Biochemist: The target is a ubiquitin-like domain-containing protein from Teleostei.

Target sequence: MELTITLLNGESHPLTVQPHTTLGSLKCLINQHFGVAIERQRLSGVNGNNISLSDDSKTLSDYGLHSGSKVMVLITEPTHIQVFLKNEKGQTHTYEVVSGETVTQFKAKVQNKEGVPADQQRLIHEGKQLDDGKKLEDYGVRNLSTIHLTLRLRGG

Starting minibinder: SSEERYYRAKLREFIIAIELVFEIGEPSDSVIDQMDKLLKRINRLLVRYGVRFKSIREVLEREGKSLEEVVEEALAELRELKAILERQLAQ

A model of the two together, with the target as the first chain:
């Protein structure tokens, strides 16, 4: 299907996508074609009414988008918060995270800084384990929140 | 007709674009500049209907209005115009 991507200044460009394309993948395509960093994109779809495009895991068809639909792009400044990570050694490190950051993206940051492979990380916030398919905010992680890192162990 | 369909589609597009700006509480200079470019497009396309929005940057700096006030006034005007055009097309 073909979408029309429209900037506020009136520039419009077609993008060919599939109905099963996710919103996250669409943001990557917009980055590639317009040079707008994913974290700076604010999107709204047009389907008779305003469609808020906020869940990166949903497909374009889940939002009701079809061939000939328009997607409006507002370019914003990314919002950053600080999150504390307490590792197994009792050390606390500060991480800068982007608003809407996923658990998967955060684990990659932890791997880079702490040296713990992402697939061995178990992250806990307020008693809940953080799942890779979710955003940090889905677990109530906010500015100055503390996340606890434990290691996944195999065998015994 | 096709001209009337074009203006209705443009009004819908303009309203949605302004709603995106409205969702931001304290927009950056970049967002203000994008809104000013949008308003210039709106003024050019809707001049026949008496639409004349001032520059947002000038209104914020000189009249002491908040962005929220300016955006609400713009939305109200465009929504009213859209309703008028829809009523005329239904006749």

Structural biologist: Every structure and every effect on binding here is predicted, not measured.

Biochemist: Would the binder mutations A17P+E72K count as affinity maturation?

Structural biologist: No, predicted affinity erodes sharply, and the binder has no reliable placement. Its A17 grazes target L8 and M72, while E72, in helix 4, has no stable target contact. Proline may disrupt helix 1, though the two effects can't be separated.

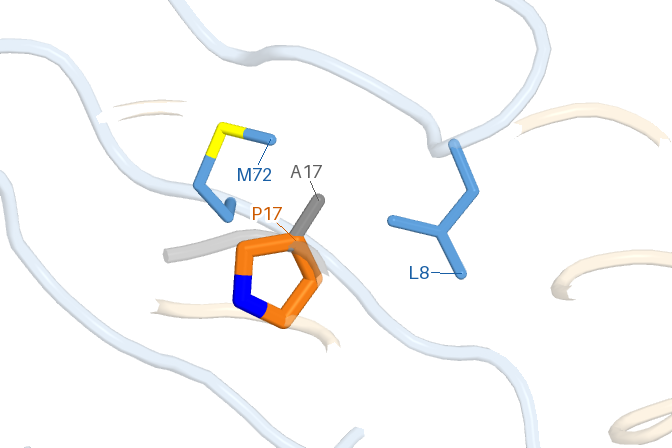
Binder A17P near target L8 and M72, with the old side chain gray, the new one orange and target residues blue. Only one of the repeated predictions is pictured each time, with dashes for its possible hydrogen bonds; the text counts only contacts that most of the models share.

Biochemist: Would R41T hurt how this binder sticks?

Structural biologist: Yes, it's predicted to hurt badly. R41, in binder helix 2, hydrogen-bonds to the target's L8 backbone and rests against N9 and G10. Threonine is probably too short to do that, and no convincing complex forms.

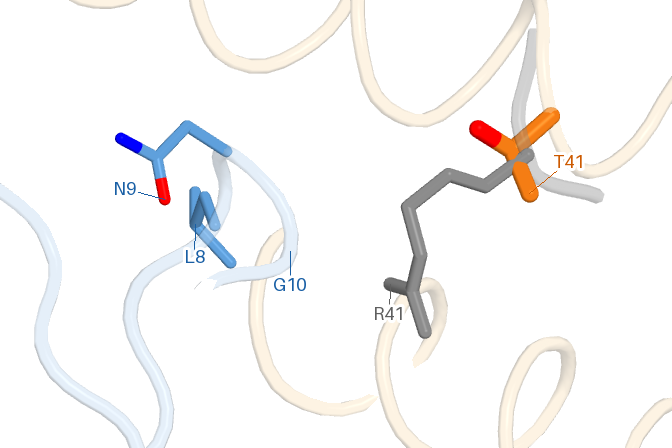
Binder R41T beside target L8, N9 and G10.

Biochemist: Would R12F+Q34H set the binder back?

Structural biologist: Yes, modelled binding worsens greatly. Binder R12 touches target G48, while binder Q34 meets target L8 and I75, hydrogen-bonding to the latter's backbone. The variant's position is uncertain, and either mutation could be responsible.

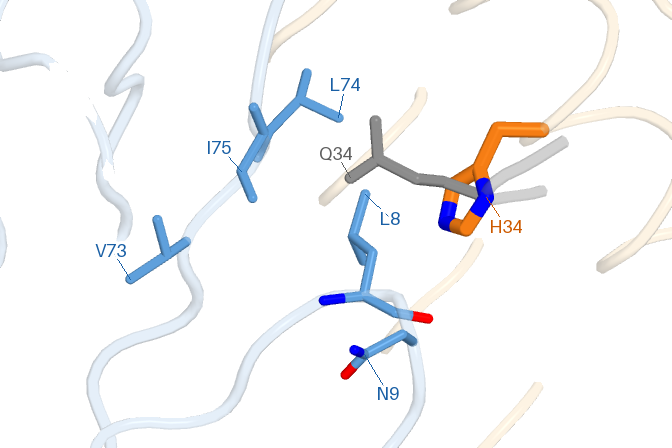
Binder Q34H with target L8, N9, L74 and I75.

Biochemist: Does E13T+L38Y mature affinity?

Structural biologist: No, computed affinity falls steeply, with no dependable docking. Binder E13 forms a salt bridge with target K70 and touches M72; binder L38 leans on target L8. Threonine removes the charge and tyrosine adds bulk, so both are suspects.

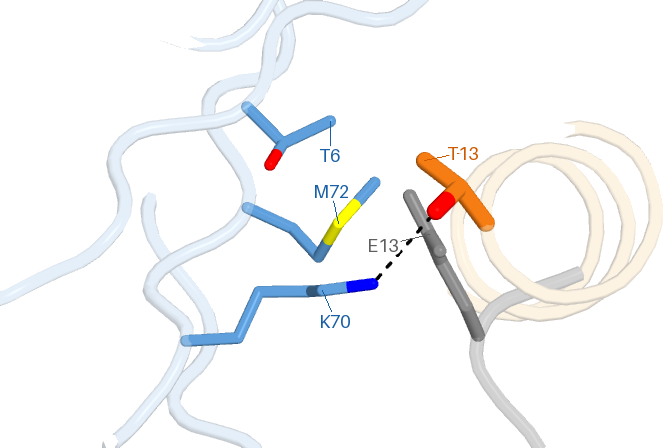
Binder E13T near target T6, K70 and M72.

Biochemist: At the same positions, would E13H+L38E hurt?

Structural biologist: Yes, it should hurt severely, and the binding arrangement is again unresolved. Histidine probably can't sustain the salt bridge to target K70, and glutamate would put a charge against the target's hydrophobic L8.

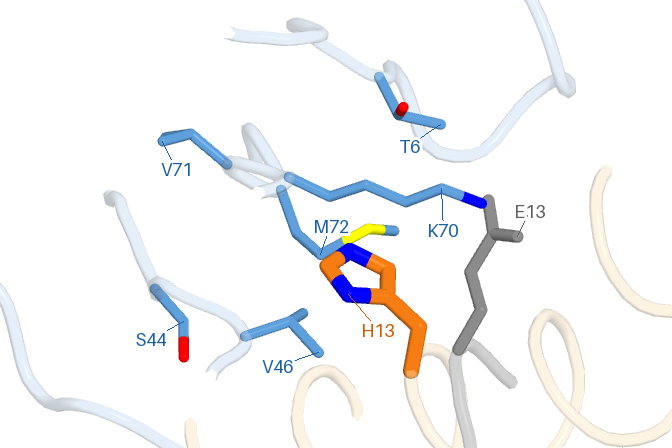
Binder E13H, overlaid on the baseline pose, near target V46, K70 and M72.

Biochemist: Would I16V+K37A be a move backward?

Structural biologist: No, it's a large predicted advance. In binder helix 1, I16 contacts target V46 and N50; the smaller valine keeps both and adds S44 and M72. In helix 2, alanine touches target N9, as lysine does. Trimming may let the helices seat better, though neither mutation can be credited alone. Both enter the baseline.

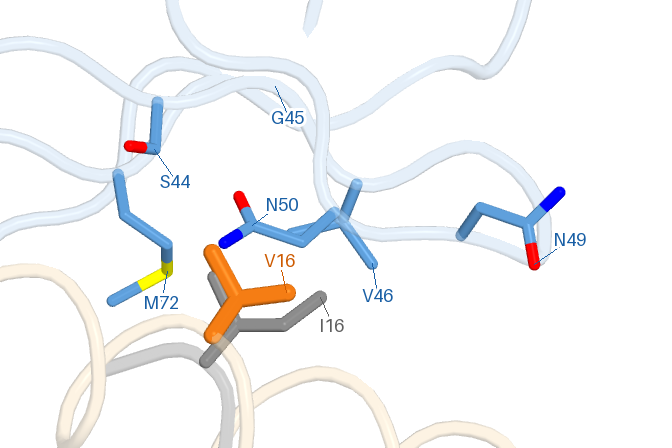
Binder I16V among target S44, V46, N50 and M72.

Biochemist: From that baseline, would R12F+V16W mature affinity?

Structural biologist: No, expected affinity drops heavily, with no trustworthy placement. Tryptophan may overfill the space binder V16 occupies against target S44, V46, N50 and M72. But R12F, beside target G48, also appears in an earlier losing pair and may contribute.

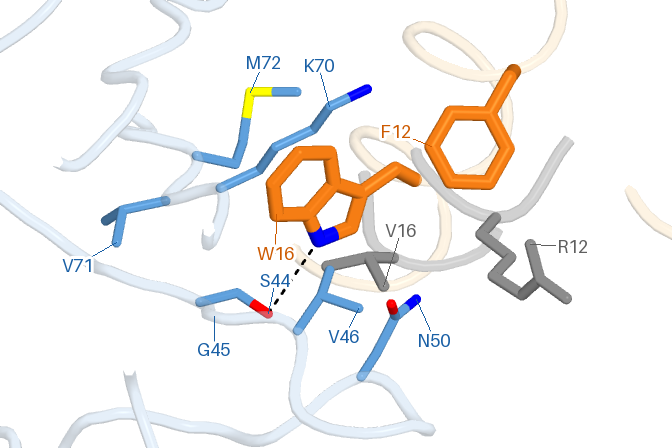
Binder R12F+V16W with target S44, V46, N50 and M72.

Biochemist: Would L20H+V31H weaken the binder's hold?

Structural biologist: Yes, drastically, in the prediction. Binder L20 lies against target R42, S44, M72 and L74, and binder V31 against target T76. The variant has no clear docking position; polar histidines probably make poor substitutes for these hydrophobic side chains.

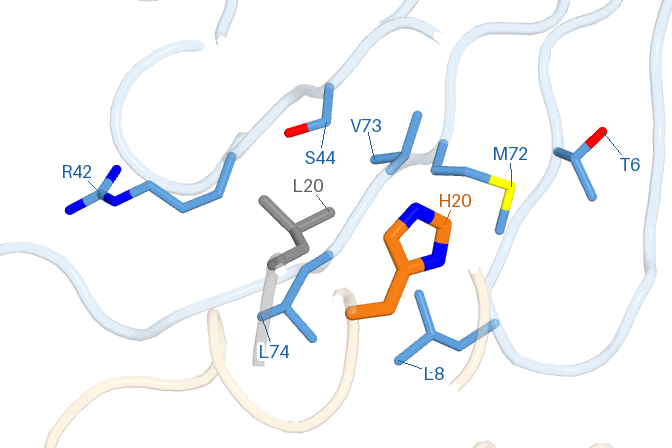
Binder L20H, overlaid on the baseline pose, among target R42, S44, M72 and L74.

Biochemist: Is L20F alone a setback?

Structural biologist: Yes, modelled binding worsens. Phenylalanine keeps leucine's partners and adds target L43, but binder E19 loses its hydrogen bond to target N50, and binder E13 loses target M72. The larger ring seems to shift helix 1 at its neighbours' expense.

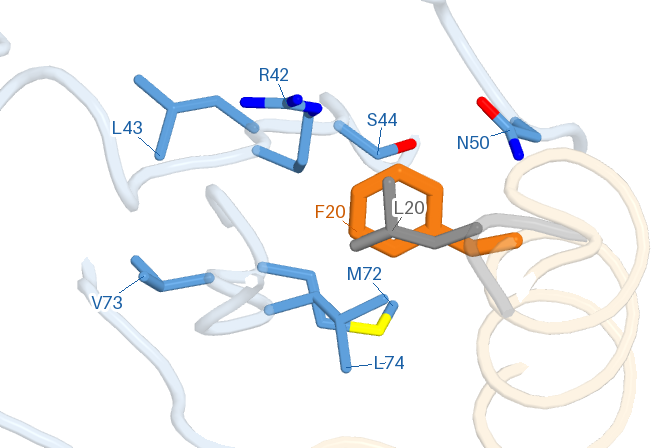
Binder L20F with target R42, L43, M72 and L74.

Biochemist: Would E19I+V21A be an affinity-maturing step?

Structural biologist: No, predicted affinity erodes severely, leaving the complex ill-defined. Isoleucine can't reproduce binder E19's hydrogen bond to target N50, a plausible cause. Binder V21 only brushes target L8 and L74, but shortening it could matter too.

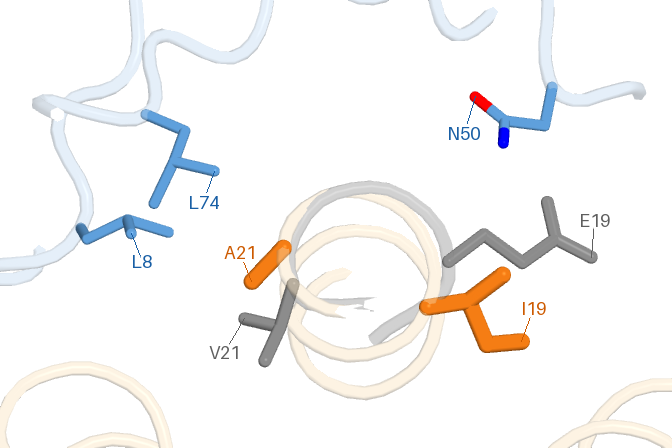
Binder E19I+V21A near target L8, N50 and L74.

Biochemist: Would E13K hurt binding?

Structural biologist: Yes, it's predicted to hurt a great deal. The lysine still reaches target K70, but two neighbouring positive charges replace the salt bridge. This step isolates binder position 13 and suggests its negative charge matters, consistent with the pairs containing E13T and E13H.

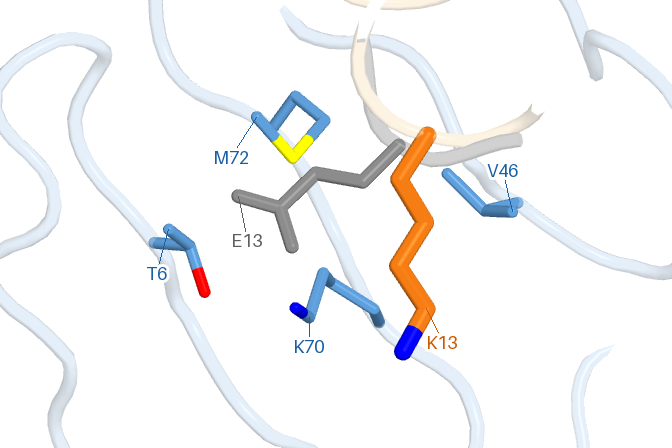
Binder E13K beside target V46, K70 and M72.

Biochemist: Does I24Y take the binder backward?

Structural biologist: No, forward: computed binding improves. Binder I24, in helix 1, touches target L74 and T76, whereas tyrosine lies against target R42, and aromatic rings generally pair well with arginine. The binder's loop residue E26 also gains contacts with target T76 and E77, including a hydrogen bond to E77's backbone. I24Y joins the baseline.

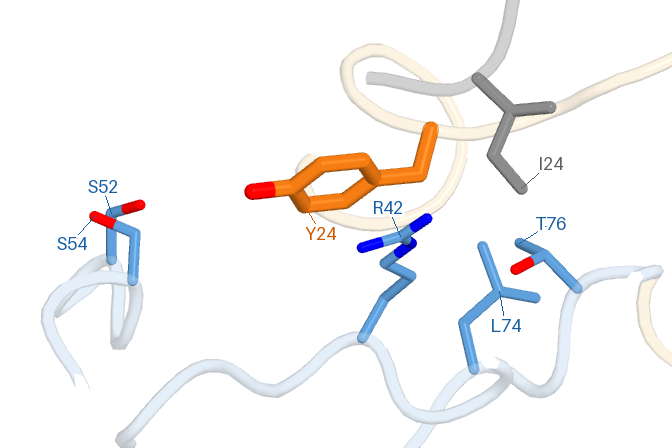
Binder I24Y with target R42, L74 and T76.

Biochemist: Would adding S30V mature affinity?

Structural biologist: No, predicted affinity stays about flat. Binder S30, in helix 2, skims target R40, I75 and E77. Valine makes firmer contact with E77 to no evident benefit, so the baseline keeps serine.

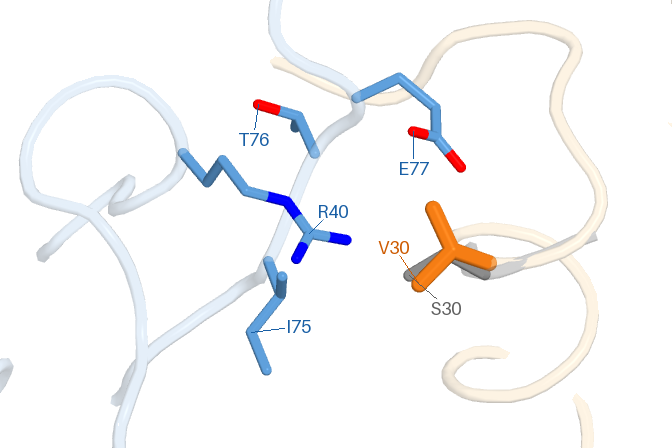
Binder S30V near target R40, I75 and E77.

Biochemist: Would E13Y+Q34Y hurt how it sticks?

Structural biologist: Yes, the expected damage is large, with no credible bound arrangement. The binder gives up its salt bridge to target K70, and a bulky ring may not preserve Q34's hydrogen bond to the target's I75 backbone.

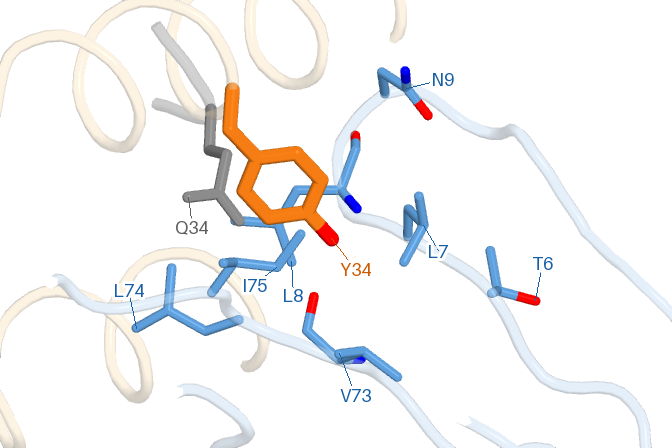
Binder Q34Y, overlaid on the baseline pose, near target L8, L74 and I75.

Biochemist: Would Y24F lose ground?

Structural biologist: No, the prediction is more like standing still. Phenylalanine meets target R42 as tyrosine does, suggesting that the ring matters more than the hydroxyl. Tyrosine stays.

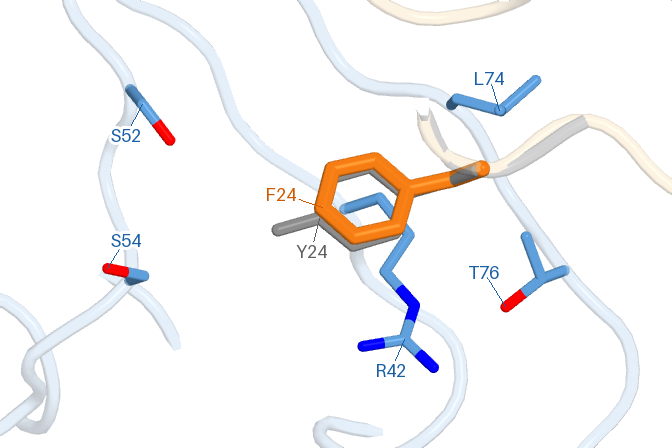
Binder Y24F beside target R42, S52 and S54.

Biochemist: Is A17G an affinity-maturing mutation?

Structural biologist: No, modelled affinity hardly moves. Both residues only graze target L8 and M72, so the methyl group apparently adds little. The baseline retains alanine.

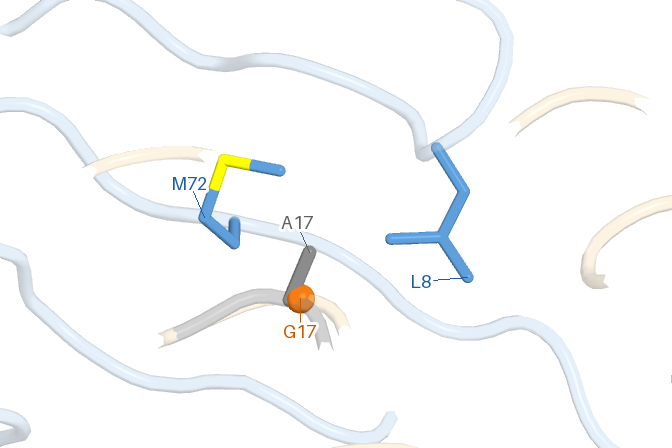
Binder A17G near target L8 and M72.

Biochemist: Would Y24E hurt?

Structural biologist: Yes, it's predicted to weaken binding. Glutamate could in principle pair with target R42, but it settles against L74 and T76 instead. Binder E26 also loses target T76 and its hydrogen bond to E77. That supports a preference for a ring here.

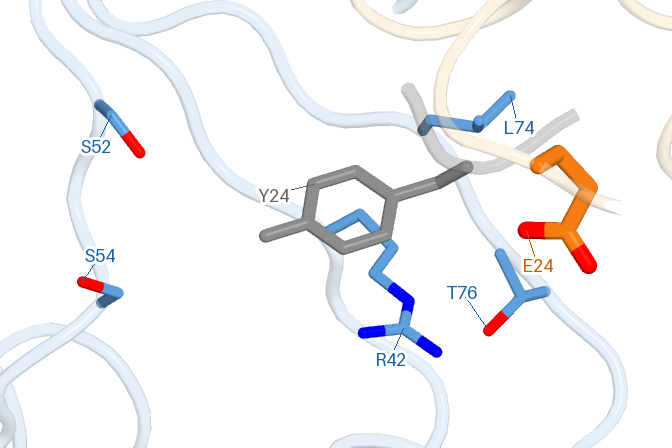
Binder Y24E with target R42, L74 and T76.

Biochemist: Would V31F+R41P be a step backward?

Structural biologist: Yes, computed binding worsens. Binder position 31 stays at the fringe of target L74, while proline loses binder R41's contacts with target L8, N9 and G10 and may distort helix 2. Given R41T, proline is the likelier cause, though it isn't isolated.

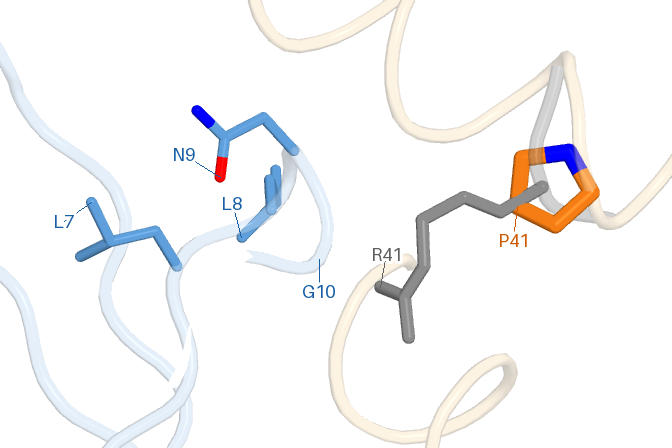
Binder R41P near target L8, N9 and G10.

Biochemist: Which design comes out best overall?

Structural biologist: The one carrying I16V+I24Y+K37A, which has a confidently modelled interface and is predicted to bind far better than the start.

Its sequence: SSEERYYRAKLREFIVAIELVFEYGEPSDSVIDQMDALLKRINRLLVRYGVRFKSIREVLEREGKSLEEVVEEALAELRELKAILERQLAQ

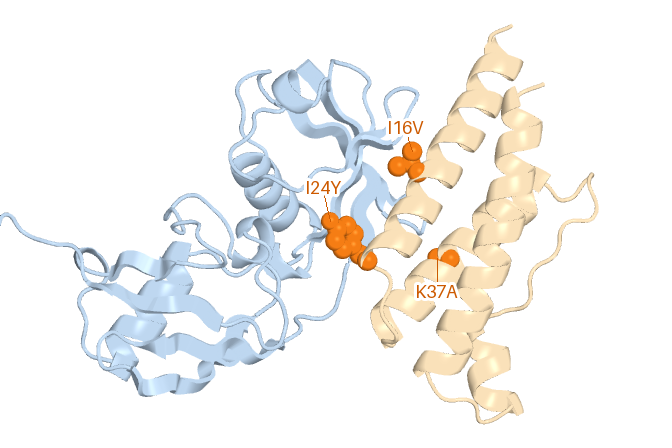
The whole final complex, with the target pale blue, the binder pale orange and side chains that differ from the start as orange spheres.

Biochemist: So what does this target want from a binder?

Structural biologist: On binder helix 1, the predictions favor a negative charge at 13 for target K70, leucine at 20 against target R42, M72 and L74, and tyrosine or phenylalanine at 24 against R42. On helix 2, they favor arginine at 41, reaching the target's L8 backbone.

Less certainly, because the evidence comes from paired mutations, they favor a compact valine at 16 together with alanine at 37, hydrogen bonds from binder E19 and Q34 to target N50 and I75, and leucine at 38 against target L8. They argue against a positive charge at 13, a larger ring at 20, glutamate at 24 and, probably, great bulk at 16 or proline in either contacting helix.